The starting design was an antibody Fv directed at ZapA, a bacterial cell division protein, of which the sequence below may represent only one domain.

Target sequence: MEVKLRIRDQEYLVKSDGSEEEILRIAQYVNSKIEEASVEGLSEKKTAVLAALHIASDYFQALKERDEAFARKRKKAEALIEHIDSIMAQQLQANPVRRIETSDSVE

Starting design: VH: EVQLVESGGGLVQPGGSLRLSCAASGFNFFFSTIHWVRQAPGKGLEWVAKIAAFTGKTYYADSVKGRFTISADTSKNTAYLQMNSLRAEDTAVYYCSRHRLGDPPNVFGYWGQGTLVTVSS VL: DIQMTQSPSSLSASVGDRVTITCRASQDISSYLAWYQQKPGKAPKLLIYSADLLHSGVPSRFSGSRSGTDFTLTISSLQPEDFATYYCQQTYSSTPVTFGQGTKVEIK

Predicted complex (target, then binder):
């Protein structure tokens, strides 16, 4: 489908497989970064480059934050497993006679 | 992990000055926009100011224009709010805030703990 | 400036109740609306952005909707941890950013 969007004072017709709402959110984000980069004495070309650098920095930072969130969840899961293993090891050590009396079973 | 820590709040007389700090970590401060949002005791939230750290471009609410100055020191990863000519209505908890990456702009996903400013004689 | 009018200013509810809070914008803001939860002595916490998108880590009992310039936050089954003050915020303009006045949800 085609979506009409505005970047600063220019209109663009963008062909996309995504939703119109998603494309308009992208345009809002880009316009926000261009606006924040727009200062007196800076050319439009340099303003666009600064906005692009900012967007690229946001992209890589978002990947880092996602990876850190996954690492925290994994660390919590590993700590829980280690605690369970410790409890099970204490139970096994507390009942050594059971292991001997179950010599007919796999262990 | 993103962290924002405010400091510098306290008791000050009307007409006085105070400088708040927002120490930031866990993100690229140079490529960030930092906001100050305040909340008077028992009241709602009021946006105060923002700064785009990489250009130094600043924006202010009408209620504070000419009295407050927001700034950023990218070498210290810190934003500041210089508050001059303070009035009783400036009494509030001051939060610094930032949009969370992946969220739309102007959405506040990260907040500091806040610092209390009391303007009283 | 875009004014956000929030209602009610307070309400009392019991655990398990369905709670609805409304917010009206003074002009068209598209879907650029966020909802926050704030507990006493704490900073606000983002619940919903873009009117109806649930922020990560927020329970699915929270939902948002839009009809024109009217926006609704719904808690489908109120839990003890949901007693707080809720704020809407337009995210259309940042010069200035504006919030609703808040809705305090209290235990009945």
């Amino acid at each position: 489908m085609e979506v009409k969007l505005r970047i600063r004072d220019q209109e663009y017709l963008v062909k996309s497989d995504g939703s119109e709402e998603e494309i308009l959110r992208i345009a809002q984000y880009v316009n926000s970064k261009i606006e924040e980069a727009s200062v007196e004495g800076l050319s439009e070309k340099k303003t666009a480059v600064l906005a692009a650098l900012h967007i690229a920095s946001d992209y890589f930072q978002a990947l880092k934050e996602r990876d850190e969130a996954f690492a925290r969840k994994r660390k919590k899961a590993e700590a829980l497993i280690e605690h369970i293993d410790s409890i099970m090891a204490q139970q096994l050590q507390a009942n050594p006679v059971r292991r001997i009396e179950t010599s007919d079973s796999v262990e | 992990e993103v962290q924002l820590v405010e400091s510098g709040g306290g008791l000050v007389q009307p007409g006085g000055s105070l400088r708040l700090s927002c120490a930031a970590s866990g993100f690229n401060f140079f490529f960030s926009t930092i906001h100050w949002v305040r909340q008077a005791p028992g009241k709602g939230l009021e946006w105060v100011a923002k700064i785009a750290a990489f250009t130094g471009k600043t924006y202010y609410a009408d209620s504070v224009k000419g009295r407050f100055t927001i700034s950023a020191d990218t070498s210290k990863n810190t934003a500041y709010l210089q508050m001059n000519s303070l009035r009783a209505e400036d009494t509030a908890v001051y939060y610094c805030s930032r949009h969370r990456l992946g969220d739309p702009p102007n959405v506040f996903g990260y907040w500091g703990q806040g610092t209390l400013v009391t303007v009283s004689s | 400036d875009i004014q956000m009018t929030q209602s009610p200013s307070s309400l009392s509810a019991s655990v398990g109740d369905r709670v609805t809070i409304t917010c009206r914008a003074s002009q068209d803001i598209s879907s650029y609306l966020a909802w926050y939860q704030q507990k006493p002595g704490k900073a606000p916490k983002l619940l919903i952005y873009s009117a109806d998108l649930l922020h990560s880590g927020v329970p699915s009992r929270f939902s948002g909707s839009r009809s024109g310039t009217d926006f609704t936050l719904t808690i489908s089954s109120l839990q003890p941890e949901d007693f707080a003050t809720y704020y809407c915020q337009q995210t259309y303009s940042s010069t200035p950013v504006t919030f609703g006045q808040g809705t305090k949800v209290e235990i009945k």

Binder residues are marked HC (heavy chain) or LC (light chain), and numbering runs sequentially along each chain, not by an antibody scheme. All structures and changes in binding described here were predicted by computer, and none was measured experimentally.

The Fv sat on a mostly helical surface, held mainly by its heavy chain. In CDR-H1, HC F31 lay against target L53, H54 and S57, while HC G26 and F27 met target Q61. HC T33 and the CDR-H2 residues A52, F54, T55, K57 and Y59 gathered around the target stretch from E35 to V39, where an acidic helix end runs into a loop. CDR-H3 reached target D58, Q61 and A62 through HC L101, target Q28, Y29 and S32 through HC P105, and target E65 through HC Y110. LC Y32 and T91 both touched target Q28. Each design was built on the best one up to that point, called the parent sequence.

## Design 1: HC F31L

Leucine replaced HC F31, which rested on target L53, H54 and S57 and hydrogen bonded to H54 through its backbone. The design was predicted to bind worse and was dropped. It yielded no reliable bound structure, so its contacts could not be read. The broad aromatic ring may have covered this helix face in a way that a smaller, branched side chain could not.

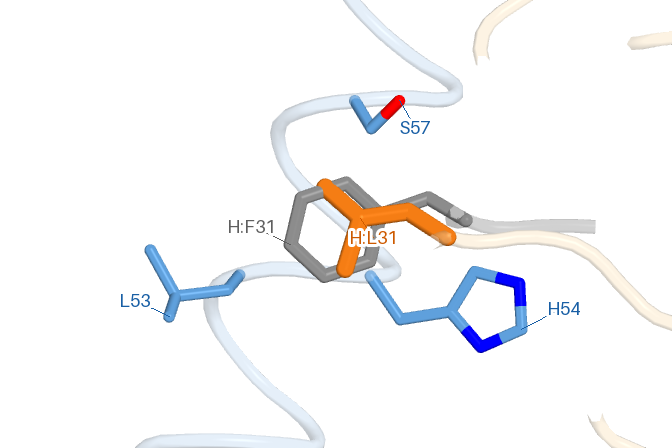
HC F31L beside target L53, H54 and S57, with the old side chain in gray, the new one in orange and target residues in blue. These views use one predicted model apiece and draw its polar contacts as dashes; the text counts only contacts that most of the models share.

## Design 2: HC G102P

HC G102, a CDR-H3 residue with no lasting target contact, became proline. This came out ahead in the prediction and became the parent sequence. The proline made no steady contact either, but salt bridges formed from HC K50 to target E36 and from HC R98 to target D58, and HC H99 settled against target Y29. HC L101 let go of target Q61, and HC P105 of target Q28. Proline restricts the backbone, so it probably worked by shaping the loop.

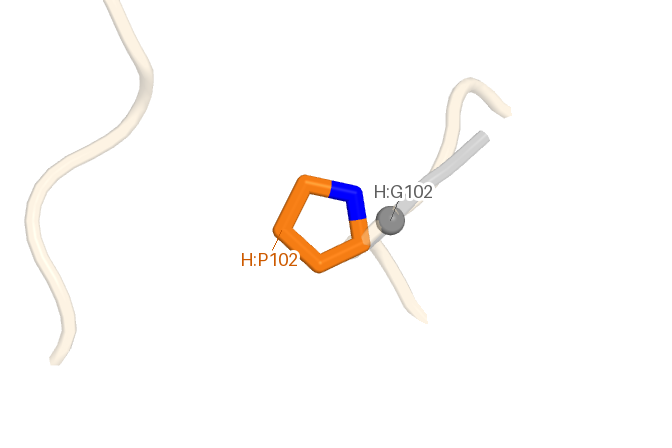
HC G102P, with no target residue near enough to be drawn.

## Design 3: HC S32T

HC S32, which only grazed target H54, was changed to threonine. The substitution was predicted to be neutral and was not kept. Threonine grazed the same histidine. HC R98 lost its bridge to target D58 and HC H99 its packing on target Y29, suggesting that neither contact was essential.

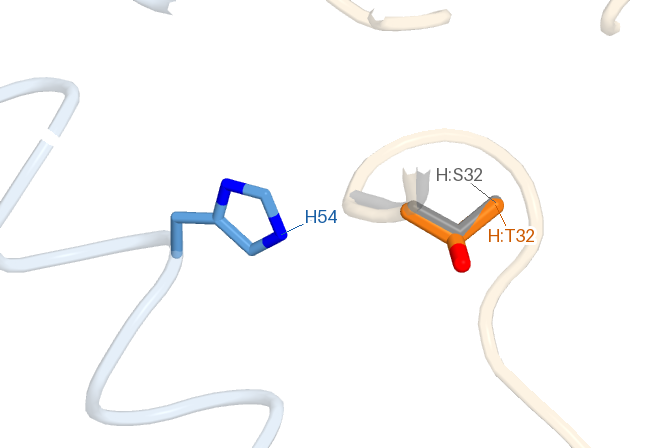
HC S32T next to target H54.

## Design 4: HC T33I

Isoleucine took the place of HC T33, which lay against target E36 and hydrogen bonded to it. The design came out behind in the prediction, and the parent sequence stood. Isoleucine touched target E36 and H54 but lacked the hydrogen bond, and HC H99 parted from target Y29 and K33. A small hydroxyl side chain likely suited the neighboring carboxylate better than a larger hydrocarbon did.

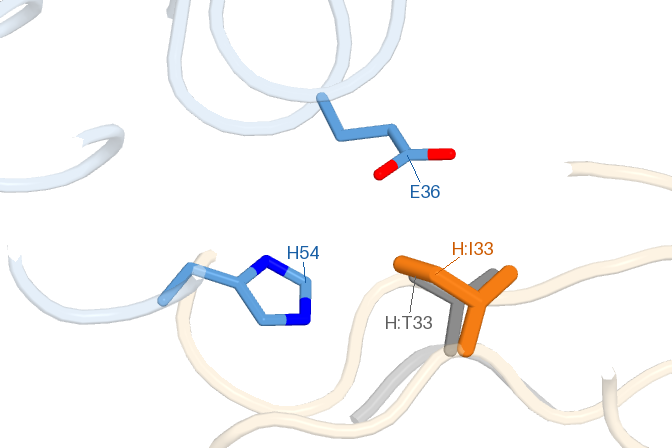
HC T33I with target E36 and H54.

## Design 5: HC P105D

HC P105, which sat against target Y29 and S32, became aspartate. Predicted binding was about the same, so proline stayed. The aspartate gave up that packing and placed its negative charge near target E36, which lost its bridge to HC K50 and its packing with HC T33. New contacts may have compensated: HC R98 paired with target E65, HC V2 leaned on the same glutamate, and HC L101 regained target Q61.

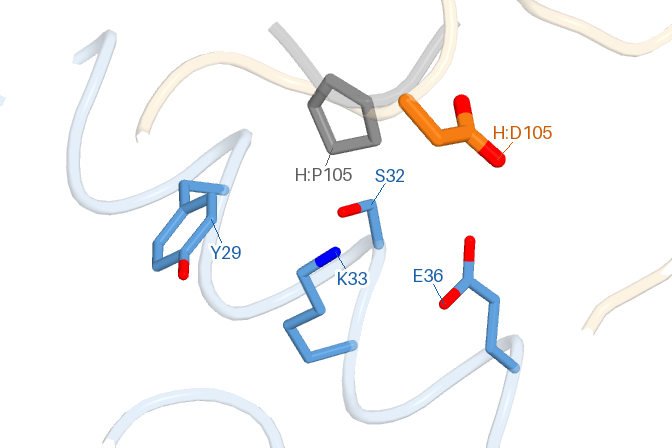
HC P105D among target Y29, S32, K33 and E36.

## Design 6: LC Y32M and LC T91H

This design changed LC Y32, which rested on target Q28, to methionine and LC T91, which by now only brushed it, to histidine. The pair was predicted to be neutral and was set aside. Methionine kept the packing, and the histidine hydrogen bonded to target Q28 through the backbone, while HC R100 lost a salt bridge to target E65. The gain and the loss may have cancelled.

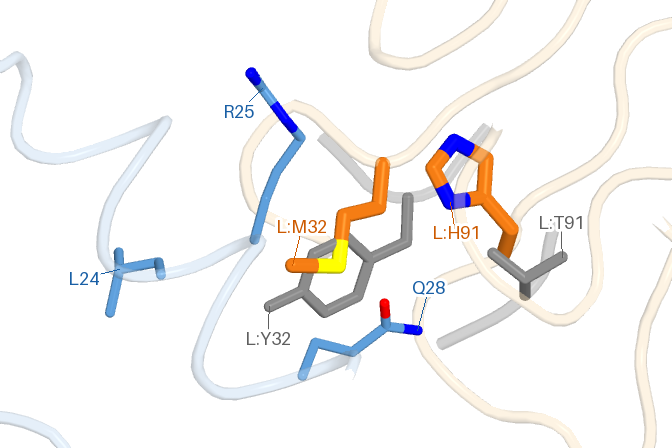
LC Y32M and LC T91H with target L24, R25 and Q28.

## Design 7: HC L101M and HC P105W

Methionine replaced HC L101, which touched target Y29, D58 and A62, and tryptophan replaced HC P105, which touched target Y29 and S32. Together they were predicted to be deleterious, and neither was retained. Methionine lay along target D58, Q61, A62 and E65, and tryptophan on target R25 and Y29. Other contacts appeared nearby, but HC H99 lost target Y29 and K33, and HC R98 lost target D58. The added bulk may have displaced CDR-H3, although neither substitution could be blamed individually.

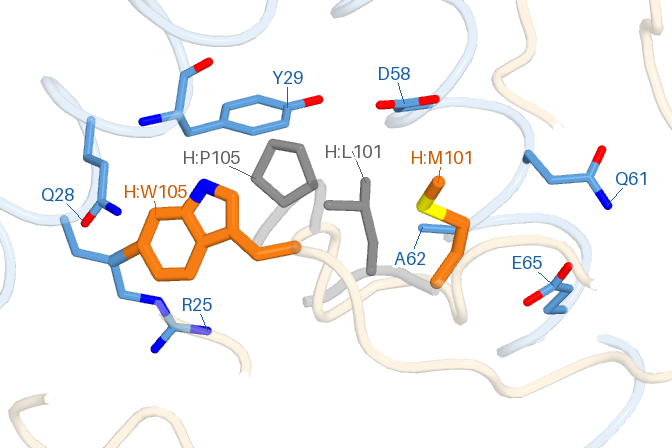
HC L101M and HC P105W with target R25, Q28, Y29, D58, Q61, A62 and E65.

## Design 8: HC S32Y

Tyrosine was introduced at HC S32, in glancing contact with target H54. The prediction put this design behind the parent sequence, and it was discarded. The Fv could not be placed on the target with confidence, so it is only an inference that the ring was too large for the space.

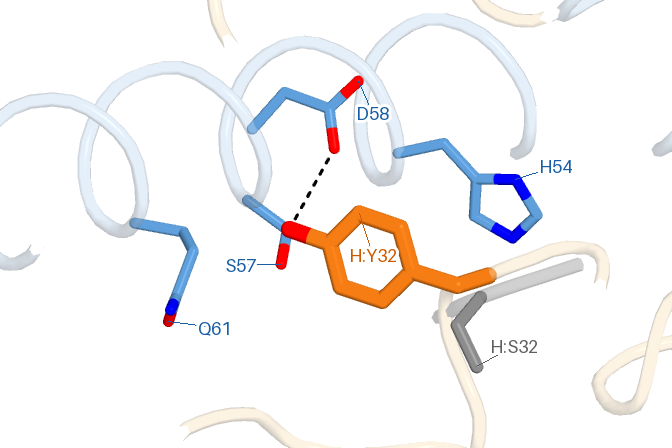
HC S32Y with target H54, S57, D58 and Q61.

## Design 9: HC S32N

The same serine at the edge of target H54 was next changed to asparagine. The design was predicted to bind worse, so serine remained. Asparagine only skimmed target H54 and D58, while HC H99 lost both its packing on target Y29 and its hydrogen bond to target K33. That bond had survived the neutral threonine substitution, so side chains longer than threonine may have disturbed the seating of CDR-H3.

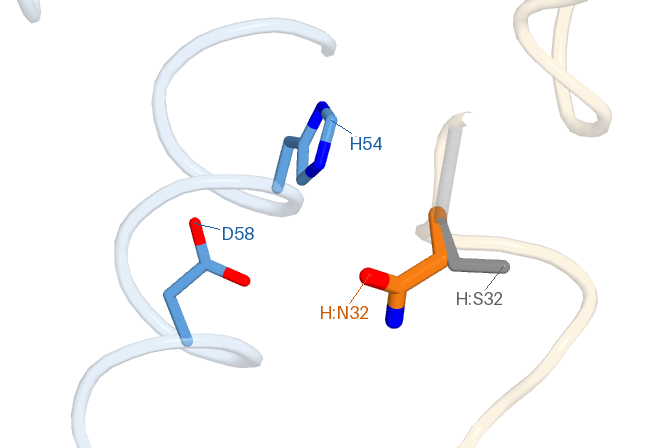
HC S32N near target H54 and D58.

## Design 10: HC K57R

Arginine replaced HC K57, which formed a salt bridge with target E35, hydrogen bonded to the backbone of target E35 and S38, and lay against target E36. The substitution was predicted to be deleterious and was rejected. Arginine preserved only the backbone bonds. Also lost were the links from HC K50 to target E36, HC Y59 to target E35 and HC R98 to target D58. Positive charge alone was apparently insufficient, and lysine's slimmer tip probably fitted this helix end better.

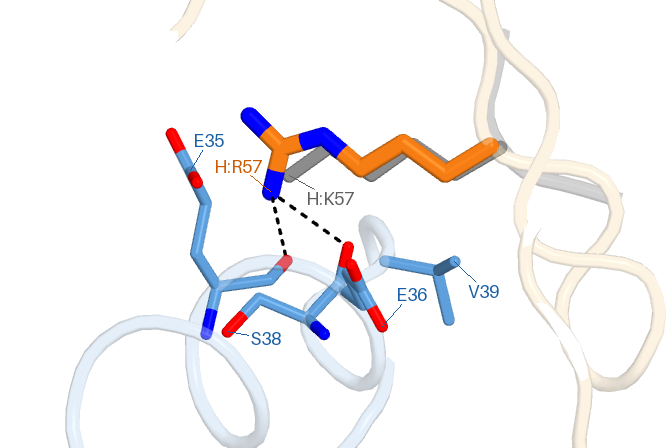
HC K57R with target E35, E36, S38 and V39.

## Design 11: HC F27M

HC F27, which leaned on target Q61, became methionine. The design came out level in the prediction and was not adopted. Methionine scarcely reached the glutamine, and the other contacts held, which suggested that this packing contributed little.

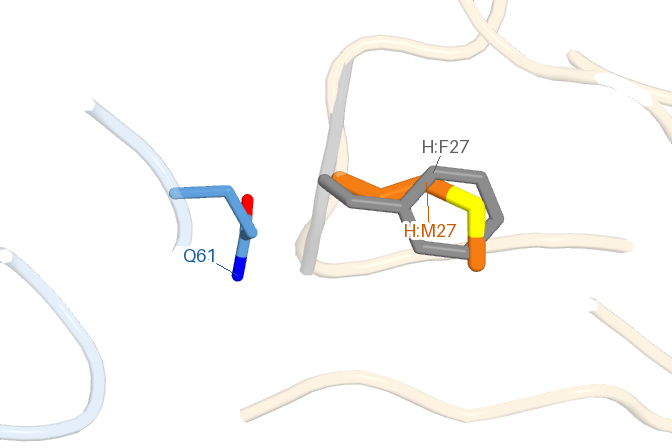
HC F27M beside target Q61.

## Design 12: HC S32Y and HC R100Y

Tyrosines replaced both HC S32, which grazed target H54, and HC R100, which paired with target E65. Predicted binding was worse, leaving the parent sequence unchanged. HC Y32 rested on target Q61, while HC Y100 found no steady partner. Among other shifts, HC R98 took over the bridge to target E65, HC F31 slipped off target L53, and target E36 lost its HC K50 bridge and HC T33 packing. The result agreed with that of HC S32Y alone, so the part played by HC R100Y remained unclear.

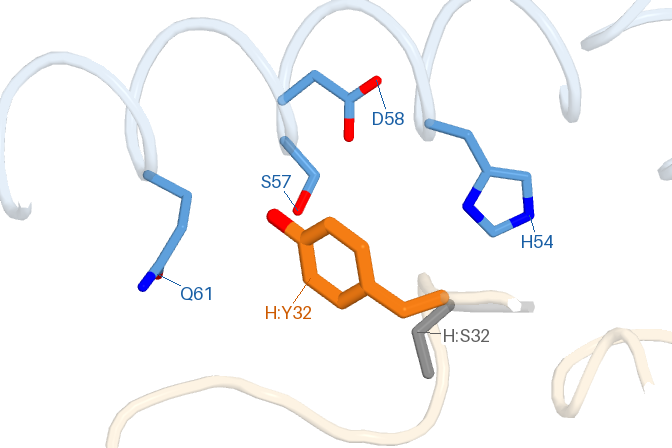
HC S32Y from the paired substitution, with target H54, S57, D58 and Q61.

## Design 13: LC Y32F and LC S94L

LC Y32, lying against target Q28, became phenylalanine, and LC S94, which had no stable contact, became leucine. The pair was predicted to be beneficial, and both entered the parent sequence. Phenylalanine spread over target L24, R25 and Q28, and leucine reached target Q28 and S32, although HC R98 lost its bridge to target D58. Broader nonpolar packing along this helix was the likely reason, but neither substitution was tested alone.

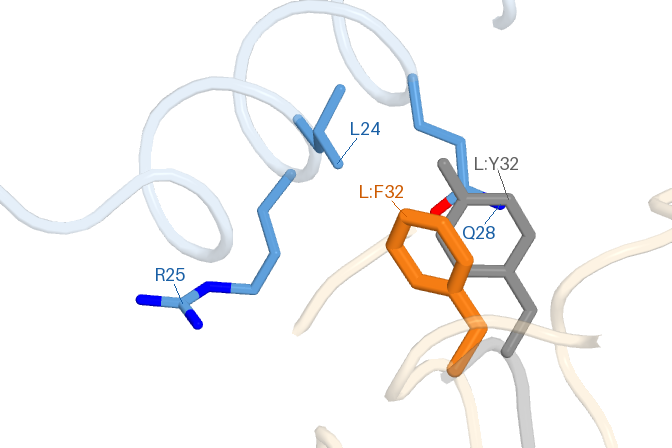
LC Y32F with target L24, R25 and Q28.

## Design 14: HC G26Y and HC P105L

Tyrosine replaced HC G26, whose backbone hydrogen bonded to target Q61, and leucine replaced HC P105, which rested on target Y29 and S32. This design came out behind in the prediction and was not carried forward. Tyrosine lost the bond and merely brushed target Q61 and K64. Leucine kept the proline's contacts and added target K33, and HC H99 gained a hydrogen bond to target D58. However, LC F32 left target L24 and LC L94 left target Q28. The missing backbone bond or the reduced LC packing could have been responsible.

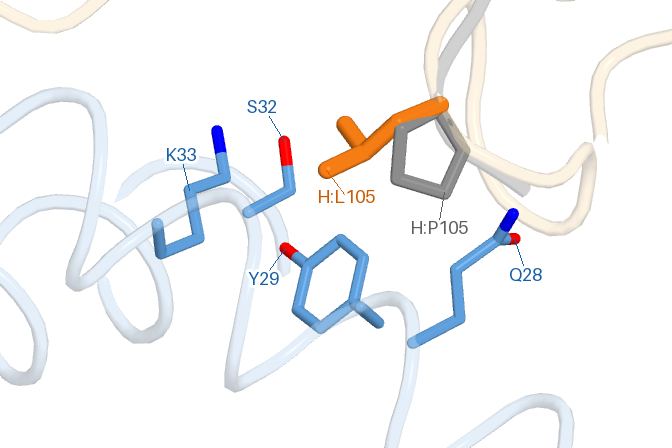
HC P105L with target Q28, Y29, S32 and K33.

## Design 15: HC L101P

HC L101, in contact with target Y29, D58 and A62, was changed to proline. The design was predicted to bind better, and the substitution was kept. Proline sat on target D58 and Q61. Target D58 regained its bridge to HC R98 and acquired a hydrogen bond with HC H99, while the HC G26 backbone bonded to target K64. Adjacent prolines probably held CDR-H3 in a shape that presented its polar side chains to the target.

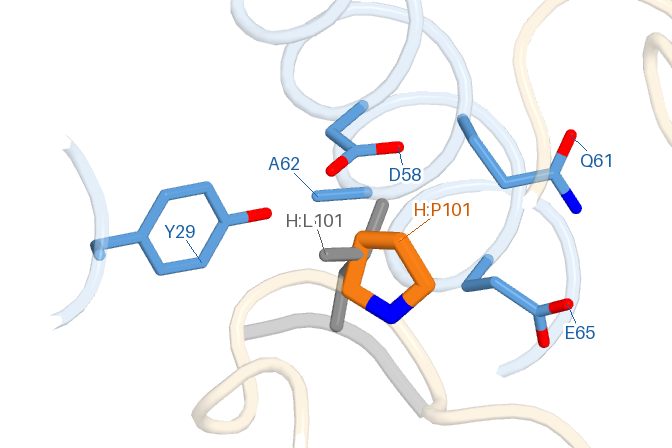
HC L101P with target Y29, D58, Q61, A62 and E65.

## The final design and what the predictions favored

Design 15 was the best overall, combining HC L101P, HC G102P, LC Y32F and LC S94L. It came out far ahead of the starting design in the prediction, and its interface was modelled with moderate confidence.

Final design: VH: EVQLVESGGGLVQPGGSLRLSCAASGFNFFFSTIHWVRQAPGKGLEWVAKIAAFTGKTYYADSVKGRFTISADTSKNTAYLQMNSLRAEDTAVYYCSRHRPPDPPNVFGYWGQGTLVTVSS VL: DIQMTQSPSSLSASVGDRVTITCRASQDISSFLAWYQQKPGKAPKLLIYSADLLHSGVPSRFSGSRSGTDFTLTISSLQPEDFATYYCQQTYSLTPVTFGQGTKVEIK

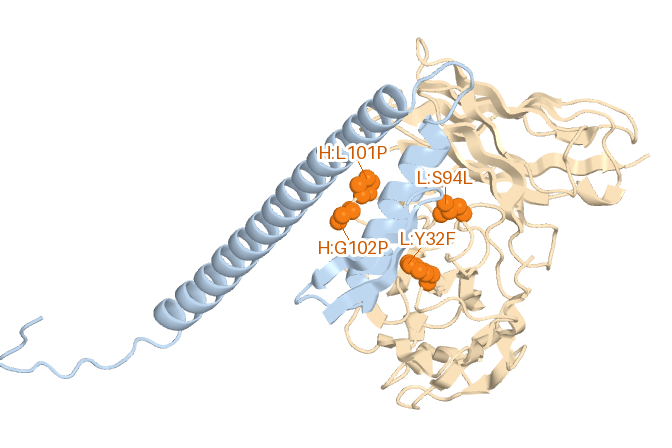
The whole final complex, with the target in pale blue, the binder in pale orange and side chains that differ from the start as orange spheres.

The predictions favored a binder that met the acidic target residues E35 and E36 with hydroxyls and lysines, as supplied by HC T33, Y59, K50 and K57, and covered the surface around target H54 with the aromatic rings of HC F31 and F54. Of these, HC F31, T33 and K57 were tested directly. In CDR-H3, prolines were preferred at HC 101 and 102, with HC R98, H99 and R100 offering charged or polar partners to target K33, D58 and E65. Nonpolar side chains at LC 32 and 94, taken together, suited the target helix from L24 to S32.

The changes to avoid, according to the predictions, were anything larger than threonine at HC 32, leucine at HC 31, isoleucine at HC 33 and arginine at HC 57. Bulkier residues at HC 105 also fell behind, though they were tried only alongside other substitutions. Every design seen to lose the hydrogen bond from HC H99 to target K33 was predicted to bind worse. Overall, the predictions favored a restrained CDR-H3 and wider LC packing, with the residues facing target E35 and E36 left as they were.